# Reshaping a nanobody against RecX

The target is the regulatory protein RecX from Anaerococcus, or possibly one domain of it: MIIENIEYSDKYNLIRLTISKERFYVDYDLYYENGFELEKEIDFPIYKKILANDEFNRAKNFALNKISFSQKSTYEIRQKLKDQKFSADVIEKIISYLDSYGFLDDEAYVKAYIRDKDEISSWSRGKIKYMLRQKHIDENLIEDNLCLISDEREAEKAGFFADKKVKNDYSYENRAKVFRHLAGKGFDIDIINQVLNERFS

The starting binder is a 117-residue nanobody: EVQLVESGGGLVQPGRSLTLSCAASGFTVSGQAVGWYRQAPGKQRELVAAINRRGISYADSVKGRFTISRDNAKNSIYLQMNSLRPEDTALYYCAALLLGEFARLYWGQGTQVTVSS

Predicted complex (target, then binder):
Amino acid sequence: MIIENIEYSDKYNLIRLTISKERFYVDYDLYYENGFELEKEIDFPIYKKILANDEFNRAKNFALNKISFSQKSTYEIRQKLKDQKFSADVIEKIISYLDSYGFLDDEAYVKAYIRDKDEISSWSRGKIKYMLRQKHIDENLIEDNLCLISDEREAEKAGFFADKKVKNDYSYENRAKVFRHLAGKGFDIDIINQVLNERFS
Amino acid sequence: EVQLVESGGGLVQPGRSLTLSCAASGFTVSGQAVGWYRQAPGKQRELVAAINRRGISYADSVKGRFTISRDNAKNSIYLQMNSLRPEDTALYYCAALLLGEFARLYWGQGTQVTVSS
């Protein structure tokens, strides 16, 4: 494969290479390290480096456009890059690049998510944890923020749902139905038992 | 040559106001994504305020106190900071994201804001 054309873009700090009638965008570092010049024959290992660098530059362009100085989580950007079919290796390099400039704020995302789901949706800690794990959020970040929801708050939420489900039936059979209802909402067994013991004494 | 030059930083007492300015050259701020970031000692750089195609956004910590604006005639971006707190002490950076065939991110040199008695 032969370099058919070289175009410099000082504005974007990139070099456009034409190889086999296709265009590739590479960094100045890759360009100088490999001594690219017109009519130079490119072997397959170097061609693979060109492909990887071009993919990185296209992914960076896409990610910067999506962020446009708005707050985005690592999960949100990773999903958008996956949807565009960028390789896993390039995606992680883009995440590192964005993180180095402060464009990612996973803690703000997690705090807002937990607050909304606890205060507005009345989700249990268990349900919130499950949903955040499905978003591939860092486990330590999840635990550091979920632990701020007290057992009293959990019991308050579980009690709210229990009171709606009880409907003035304090039989043993209904206690079991209410127990299953609260367990299905993801409340801890100790919280469920506390709430039911207070109501089904 | 694209340049962003911040000014207006300084030492102010808590509760007072300060206006930061960012003069842009080498591009027109109209139609571009622009913003203010800050970095306190030992902390990560964080978004303060931004203007993009979806509108204006603010960090929760500054909502109601800070106002970002753009003056297309002066090719400048401003951050009006009211009711300043010691927690607002940081190096404030102007940023621009030039969107074209390829996006390019530019930063100013930063201007120091110190809020102290």

The site is largely helical. On one side, target residues L64, F69, Y101 and F103 offer a nonpolar surface to the nanobody's CDR loops and framework. On the other, the binder's CDR3 lies against target K11, Y12, L14, Y25 and N61. Residues are numbered sequentially along each chain, without an antibody numbering scheme.

Every structure and binding effect described here is computed rather than measured. Each round compares a variant with the incumbent, the best design so far.

1. Tighter or looser binding after A103L? Prediction: looser. Binder A103, in CDR3, rests against target L64 while its backbone hydrogen-bonds to target N61. The leucine variant cannot be placed reliably on the target, which suggests that this spot has room for a methyl group and little more. The starting design remains the incumbent.

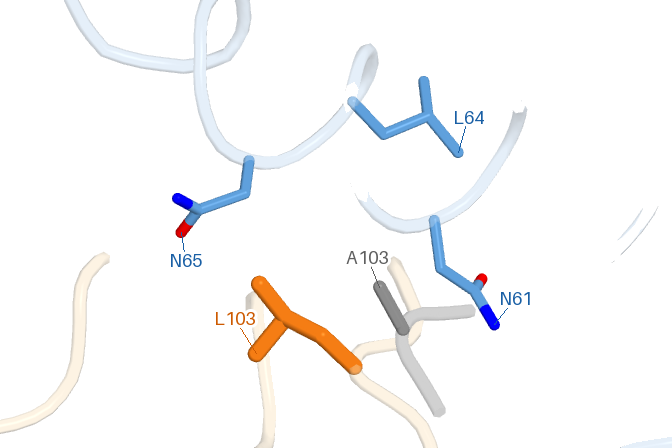
A103L beside target N61, L64 and N65, with the old side chain in gray, the new one in orange and the target's residues in blue. Here and below, any dashes link polar atoms that lie close in one sampled model; some don't hold up in repeat predictions, and the text doesn't count them.

2. Suppose R104Y is introduced into the binder: what happens to binding? Prediction: probably little change. In CDR3, R104 hydrogen-bonds to the backbone of target D10 and K11 and leans on target Y12 and N13. Tyrosine keeps the packing and gives up the hydrogen bonds, so those bonds may be worth little overall. The mutation is not kept.

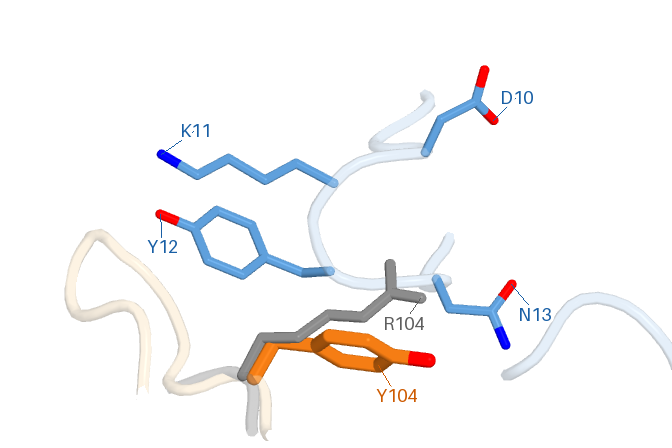
R104Y with target D10, K11, Y12 and N13.

3. How would L97Y change the interaction with the target? Prediction: it would weaken it. L97 in CDR3 fits against target L64 and F69, a nonpolar setting well suited to leucine. Tyrosine brings a longer, rigid side chain with a polar tip, and no dependable binding arrangement emerges. Crowding is a plausible cause, and leucine stays.

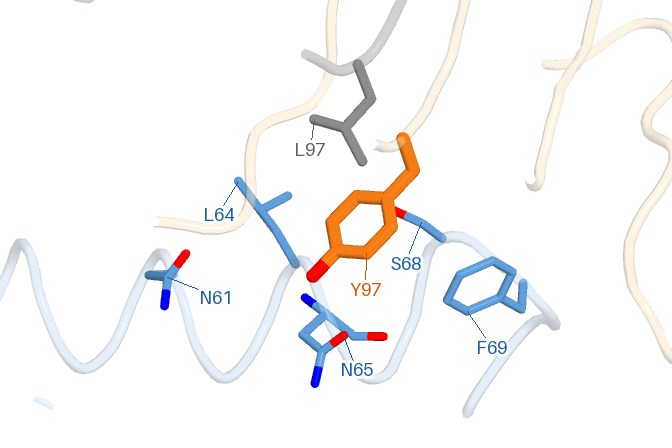
L97Y near target L64, N65, S68 and F69.

4. What does F102P do to binding? Prediction: it erodes it. The ring of binder F102 nestles among target Y12, L14, Y25 and N61. Proline removes that aromatic surface and constrains the CDR3 backbone, and either effect could explain why the variant has no clear position on the target. The incumbent holds.

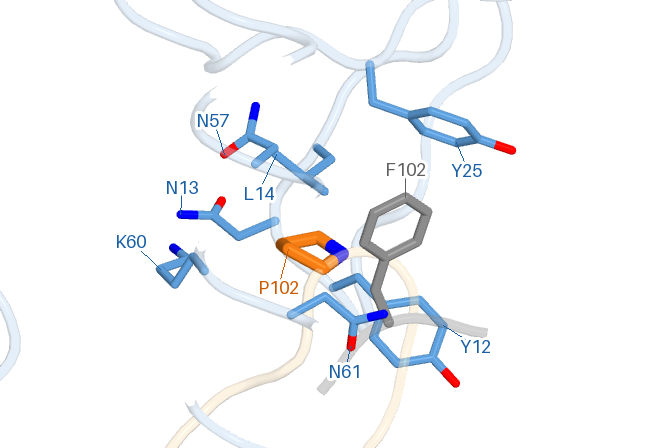
F102P laid onto the earlier design's pose, among target residues including Y12, L14, Y25 and N61.

5. Is binding tighter or looser with A95D? Prediction: looser. A95, at the base of CDR3, touches the ring of target F69. The aspartate variant's placement is uncertain, but burying a carboxylate against a nonpolar ring would probably mean stripping away its water with little in return. Alanine is retained.

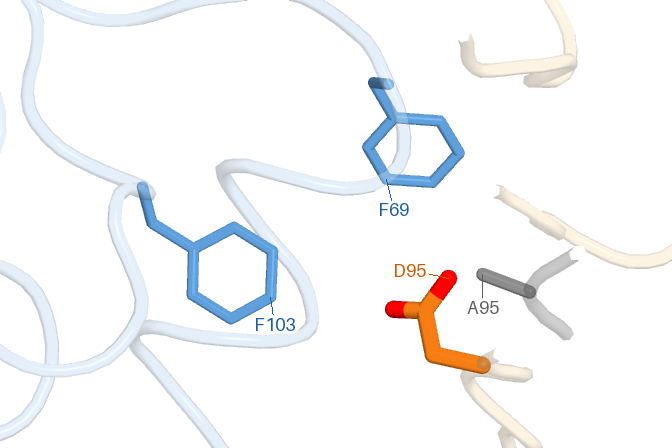
A95D next to target F69 and F103.

6. Suppose CDR3 takes A96F+E101Y+F102K: what happens to binding? Prediction: it probably weakens. In the incumbent, A96 only grazes target F69, E101 forms a salt bridge with target R16 and a hydrogen bond with target Y25, and F102 sits among target Y12, L14 and Y25. The variant removes both the acid and the ring behind those contacts, and its binding geometry is unresolved. The mutations cannot be judged separately here, and none is kept.

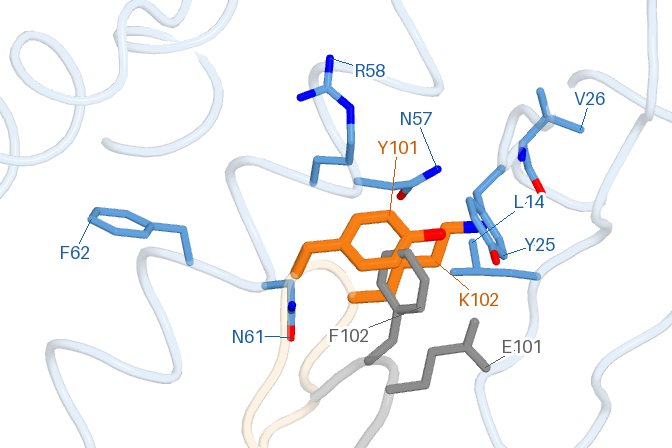
E101Y and F102K laid onto the earlier design's pose, near target L14, Y25, N57 and N61.

7. How would R104V alter the interaction? Prediction: it would strengthen it. Valine keeps the contact with target Y12 but loses arginine's packing against target N13 and its hydrogen bonds to the D10 and K11 backbone. The contacts alone do not explain the gain. Since tyrosine makes little difference here, one possibility is that a compact, beta-branched residue better supports the shape of CDR3. The R104V variant becomes the incumbent.

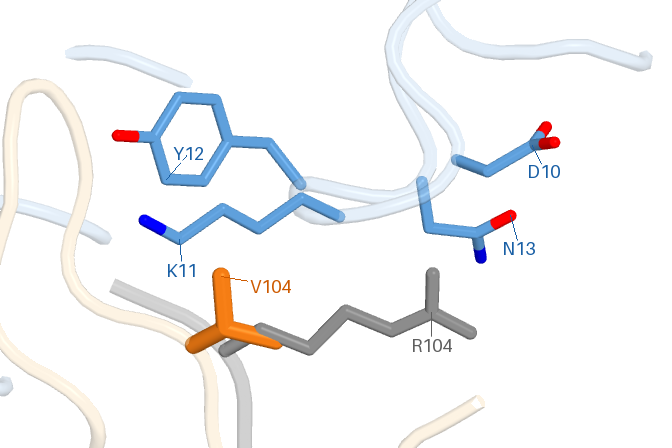
R104V alongside target D10, K11, Y12 and N13.

8. Briefly, how does A33L affect binding? Prediction: it erodes it. A33 in CDR1 sits against target F69, whereas leucine meets target I67, S68 and F103 and the nanobody shifts. Binder R53, L99 and A103 pick up contacts with target F69, N65 and L64 respectively, but binder Y37, A95 and L97 all lose hold of F69. The new packing apparently fails to repay that loss, and alanine stays.

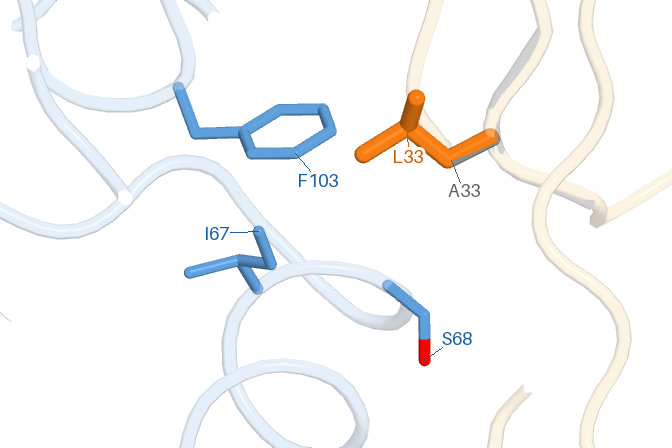
A33L with target I67, S68 and F103, the old binder laid onto the new pose.

9. Tighter or looser after N52P? Prediction: much looser. N52 in CDR2 hydrogen-bonds to the backbone of target S68. Proline has no hydrogen-bond donor and may also bend the loop, which could be why the model finds no convincing fit. The incumbent is unchanged.

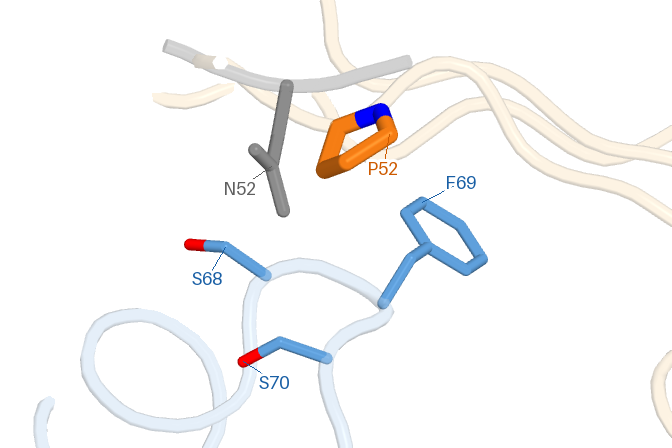
N52P beside target S68, F69 and S70.

10. Suppose the mutation is N52S instead: what happens to binding? Prediction: it probably weakens sharply. Serine can form hydrogen bonds, but it is shorter than asparagine and may not reach the backbone of target S68. This variant also lacks a trustworthy placement and is set aside. Polarity alone seems insufficient at this position.

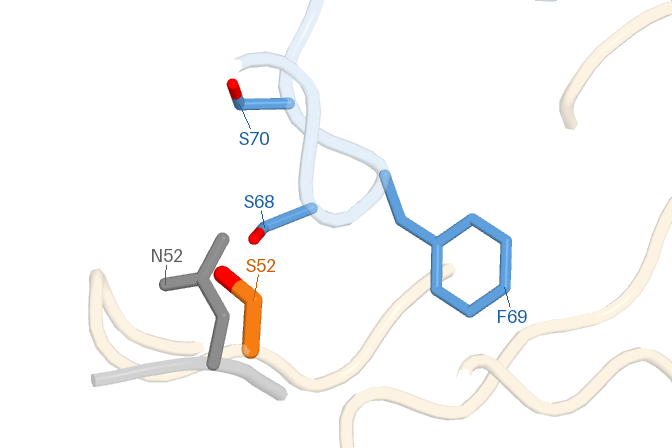
N52S beside target S68, F69 and S70.

11. How would A33Y+A96W+G100L change the interaction? Prediction: it would weaken it greatly. Binder A33 contacts target F69, while A96 and G100 in CDR3 only brush target F69 and Y12 respectively. All three become much larger, and the complex is no longer well defined. Too much bulk is a reasonable guess, though no single mutation can be blamed. All are dropped.

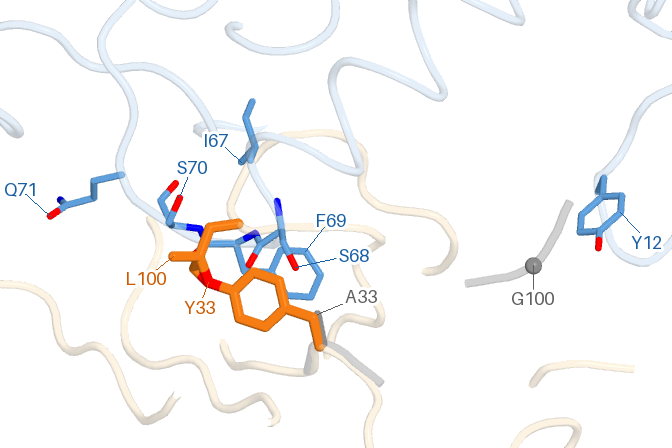
A33Y and G100L laid onto the earlier design's pose, with target Y12 and I67 through Q71.

12. In short, what does Y106L do to binding? Prediction: it leaves it about as is. Y106, at the end of CDR3, hydrogen-bonds to the backbone of target K11. Leucine makes no lasting contact with the target, while its binder neighbor L105 gains one with target L64. Either the hydrogen bond matters little or the new packing offsets it. The incumbent keeps its tyrosine.

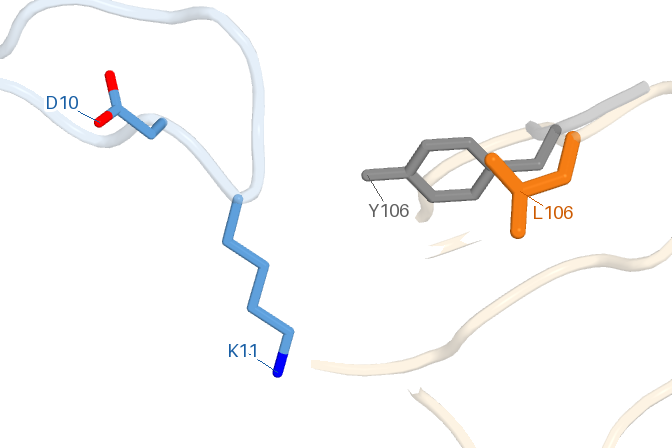
Y106L near target D10 and K11.

13. Tighter or looser binding with G35R+G100N+F102Y? Prediction: far looser. Binder G35 in CDR1 and G100 in CDR3 lie at the fringes of target F69 and Y12 respectively, and F102 is surrounded by target Y12, L14, Y25, N57, R58 and N61. The variant yields no reliable arrangement. A charge near the nonpolar surface, lost glycine flexibility or an extra hydroxyl in a snug space could each contribute. The set is not carried forward.

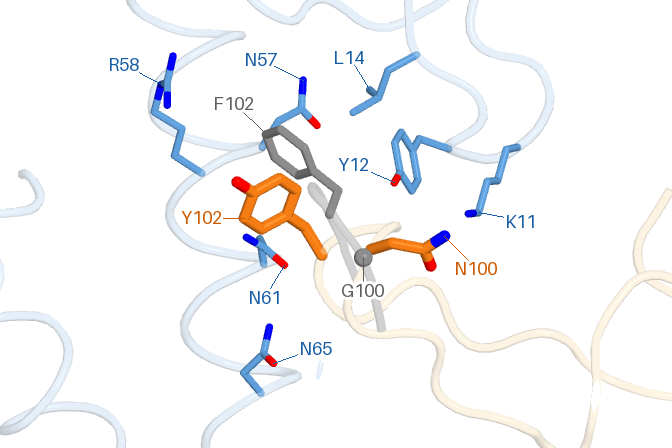
F102Y and G100N laid onto the earlier design's pose, near target Y12, L14, N57 and N61.

14. Suppose G100W is introduced on its own: what happens to binding? Prediction: it probably weakens a great deal. G100 hardly reaches target Y12, yet with tryptophan there the nanobody has no settled position. CDR3 may need a backbone shape that glycine adopts easily, or there may be no room for the indole. Sparse contact does not guarantee free space, and glycine stays.

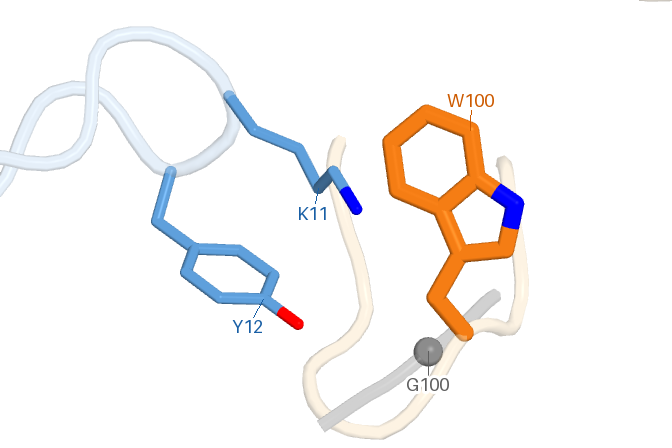
G100W next to target K11 and Y12.

15. How would G35F+A50F+N52Y change the interaction with the target? Prediction: it would strengthen it. Beforehand, binder G35 skims target F69, A50 in CDR2 rests on it, and N52 bonds to the backbone of target S68. Afterward the nanobody sits differently, with F35 and F50 against target F103 and Y52 along target S70 and Q71. Binder A33 moves from target F69 to S68, binder Y37 trades target F69 and F103 for a hydrogen bond to the backbone of target Y101, and binder R53 pairs backbone to backbone with target S68. The aromatic cluster plausibly supports this new seating, but the credit belongs to the mutations as a group. All three join R104V in the incumbent.

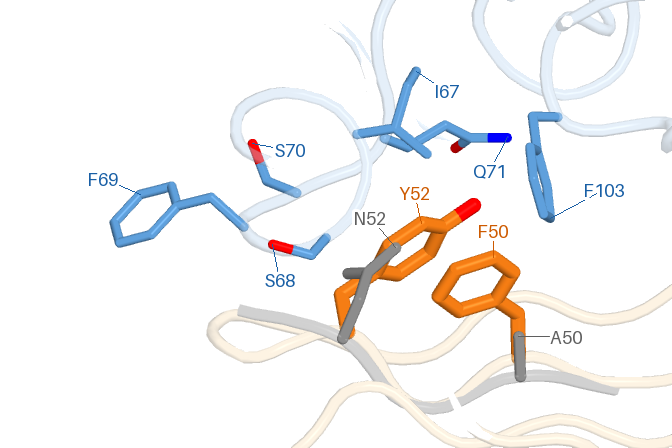
N52Y and A50F with target I67 through Q71 and F103, the old binder laid onto the new pose.

16. How does Y52R change binding? Prediction: it boosts it. Binder Y52 lies against target S70 and Q71. Arginine keeps those contacts, extends them to target S68 and F69, and hydrogen-bonds to the backbone of target I67, a residue that binder F50 now touches too. No salt bridge appears for R52, so the likely benefit is a long, flexible chain that follows the surface and ends in hydrogen-bond donors. Y52R is carried forward.

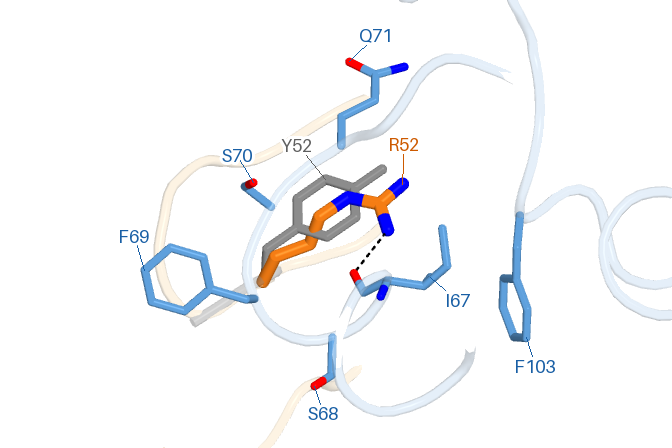
Y52R with target I67, S68, F69, S70, Q71 and F103.

17. Tighter or looser after F102W+V104I+L105G? Prediction: much looser. In CDR3, tryptophan keeps target Y12 and N61 and adds R58, but loses phenylalanine's contacts with L14, Y25 and N57. Binder I104 only skims target Y12, where valine sits firmly, and G105 has no side chain to replace leucine against target Y101. The nanobody shifts, breaking the salt bridge from its D60 to target K111, the contact of its L99 with target N65 and the backbone hydrogen bond between its E101 and target Y12. The damage appears spread across the interface, and the incumbent stands.

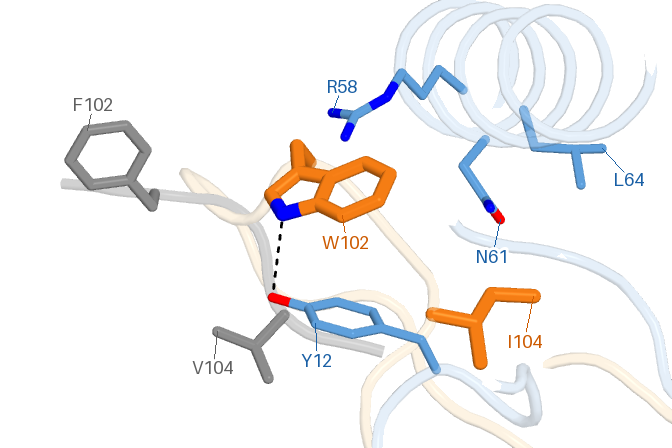
F102W and V104I with target Y12, R58, N61 and L64, the old binder laid onto the new pose.

18. Suppose CDR3 receives G100Y+L105V+Y106F: what happens to binding? Prediction: it probably weakens. Binder Y100 lies against target K11 and Y12, where glycine makes almost no contact. V105 still meets target Y101, and F106 brushes target K11 as tyrosine does. Binder L97 even gains target S68, and binder E101 forms a salt bridge with target R16. These contacts do not account for the decline, although strain from replacing glycine is possible. The mutations are not kept.

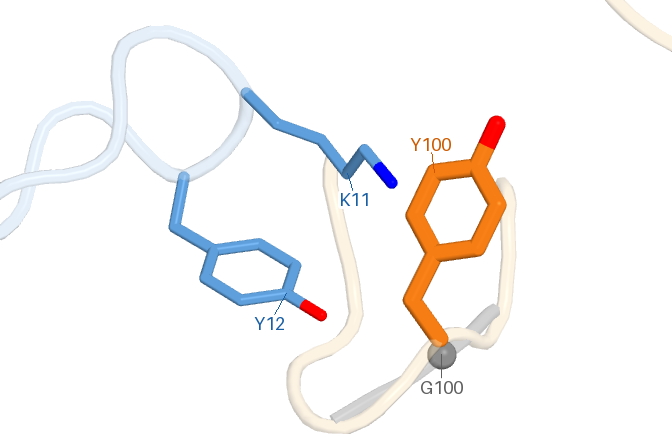
G100Y beside target K11 and Y12.

The best design overall comes from round 16 and carries G35F+A50F+N52R+R104V. It is predicted to bind far better than the start, with moderate confidence in the modelled interface.

Its sequence is: EVQLVESGGGLVQPGRSLTLSCAASGFTVSGQAVFWYRQAPGKQRELVAFIRRRGISYADSVKGRFTISRDNAKNSIYLQMNSLRPEDTALYYCAALLLGEFAVLYWGQGTQVTVSS

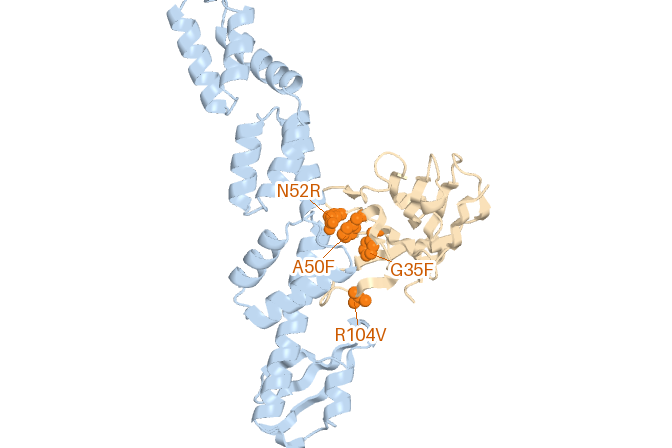
The whole final complex, with the target in pale blue, the binder in pale orange and the side chains that differ from the start as orange spheres.

So what does this target want from a binder? Around target F103, the predictions favor phenylalanines at binder positions 35 and 50, tested only together and alongside a change at 52. Along target I67 to Q71, they favor a long hydrogen-bond donor at position 52, with arginine the best of those tried, while binder R53 and R54 pair with the target's backbone. The framework contributes too: Y37 and W107 meet target Y101, and D60 forms a salt bridge with target K111.

In CDR3, the predictions favor phenylalanine at 102 among target Y12, L14 and Y25, a compact valine at 104 against target Y12, and leucine at 97 and alanine at 103 against target L64. Leucines at 99 and 105 cover target N65 and Y101, and binder E101 adds hydrogen bonds.

The predictions disfavor extra bulk at binder positions 33, 97, 100 and 103, an acid at 95, proline or serine at 52, and proline at 102. Across these variants, side chains that fit the available space appear to matter more than simply adding contacts.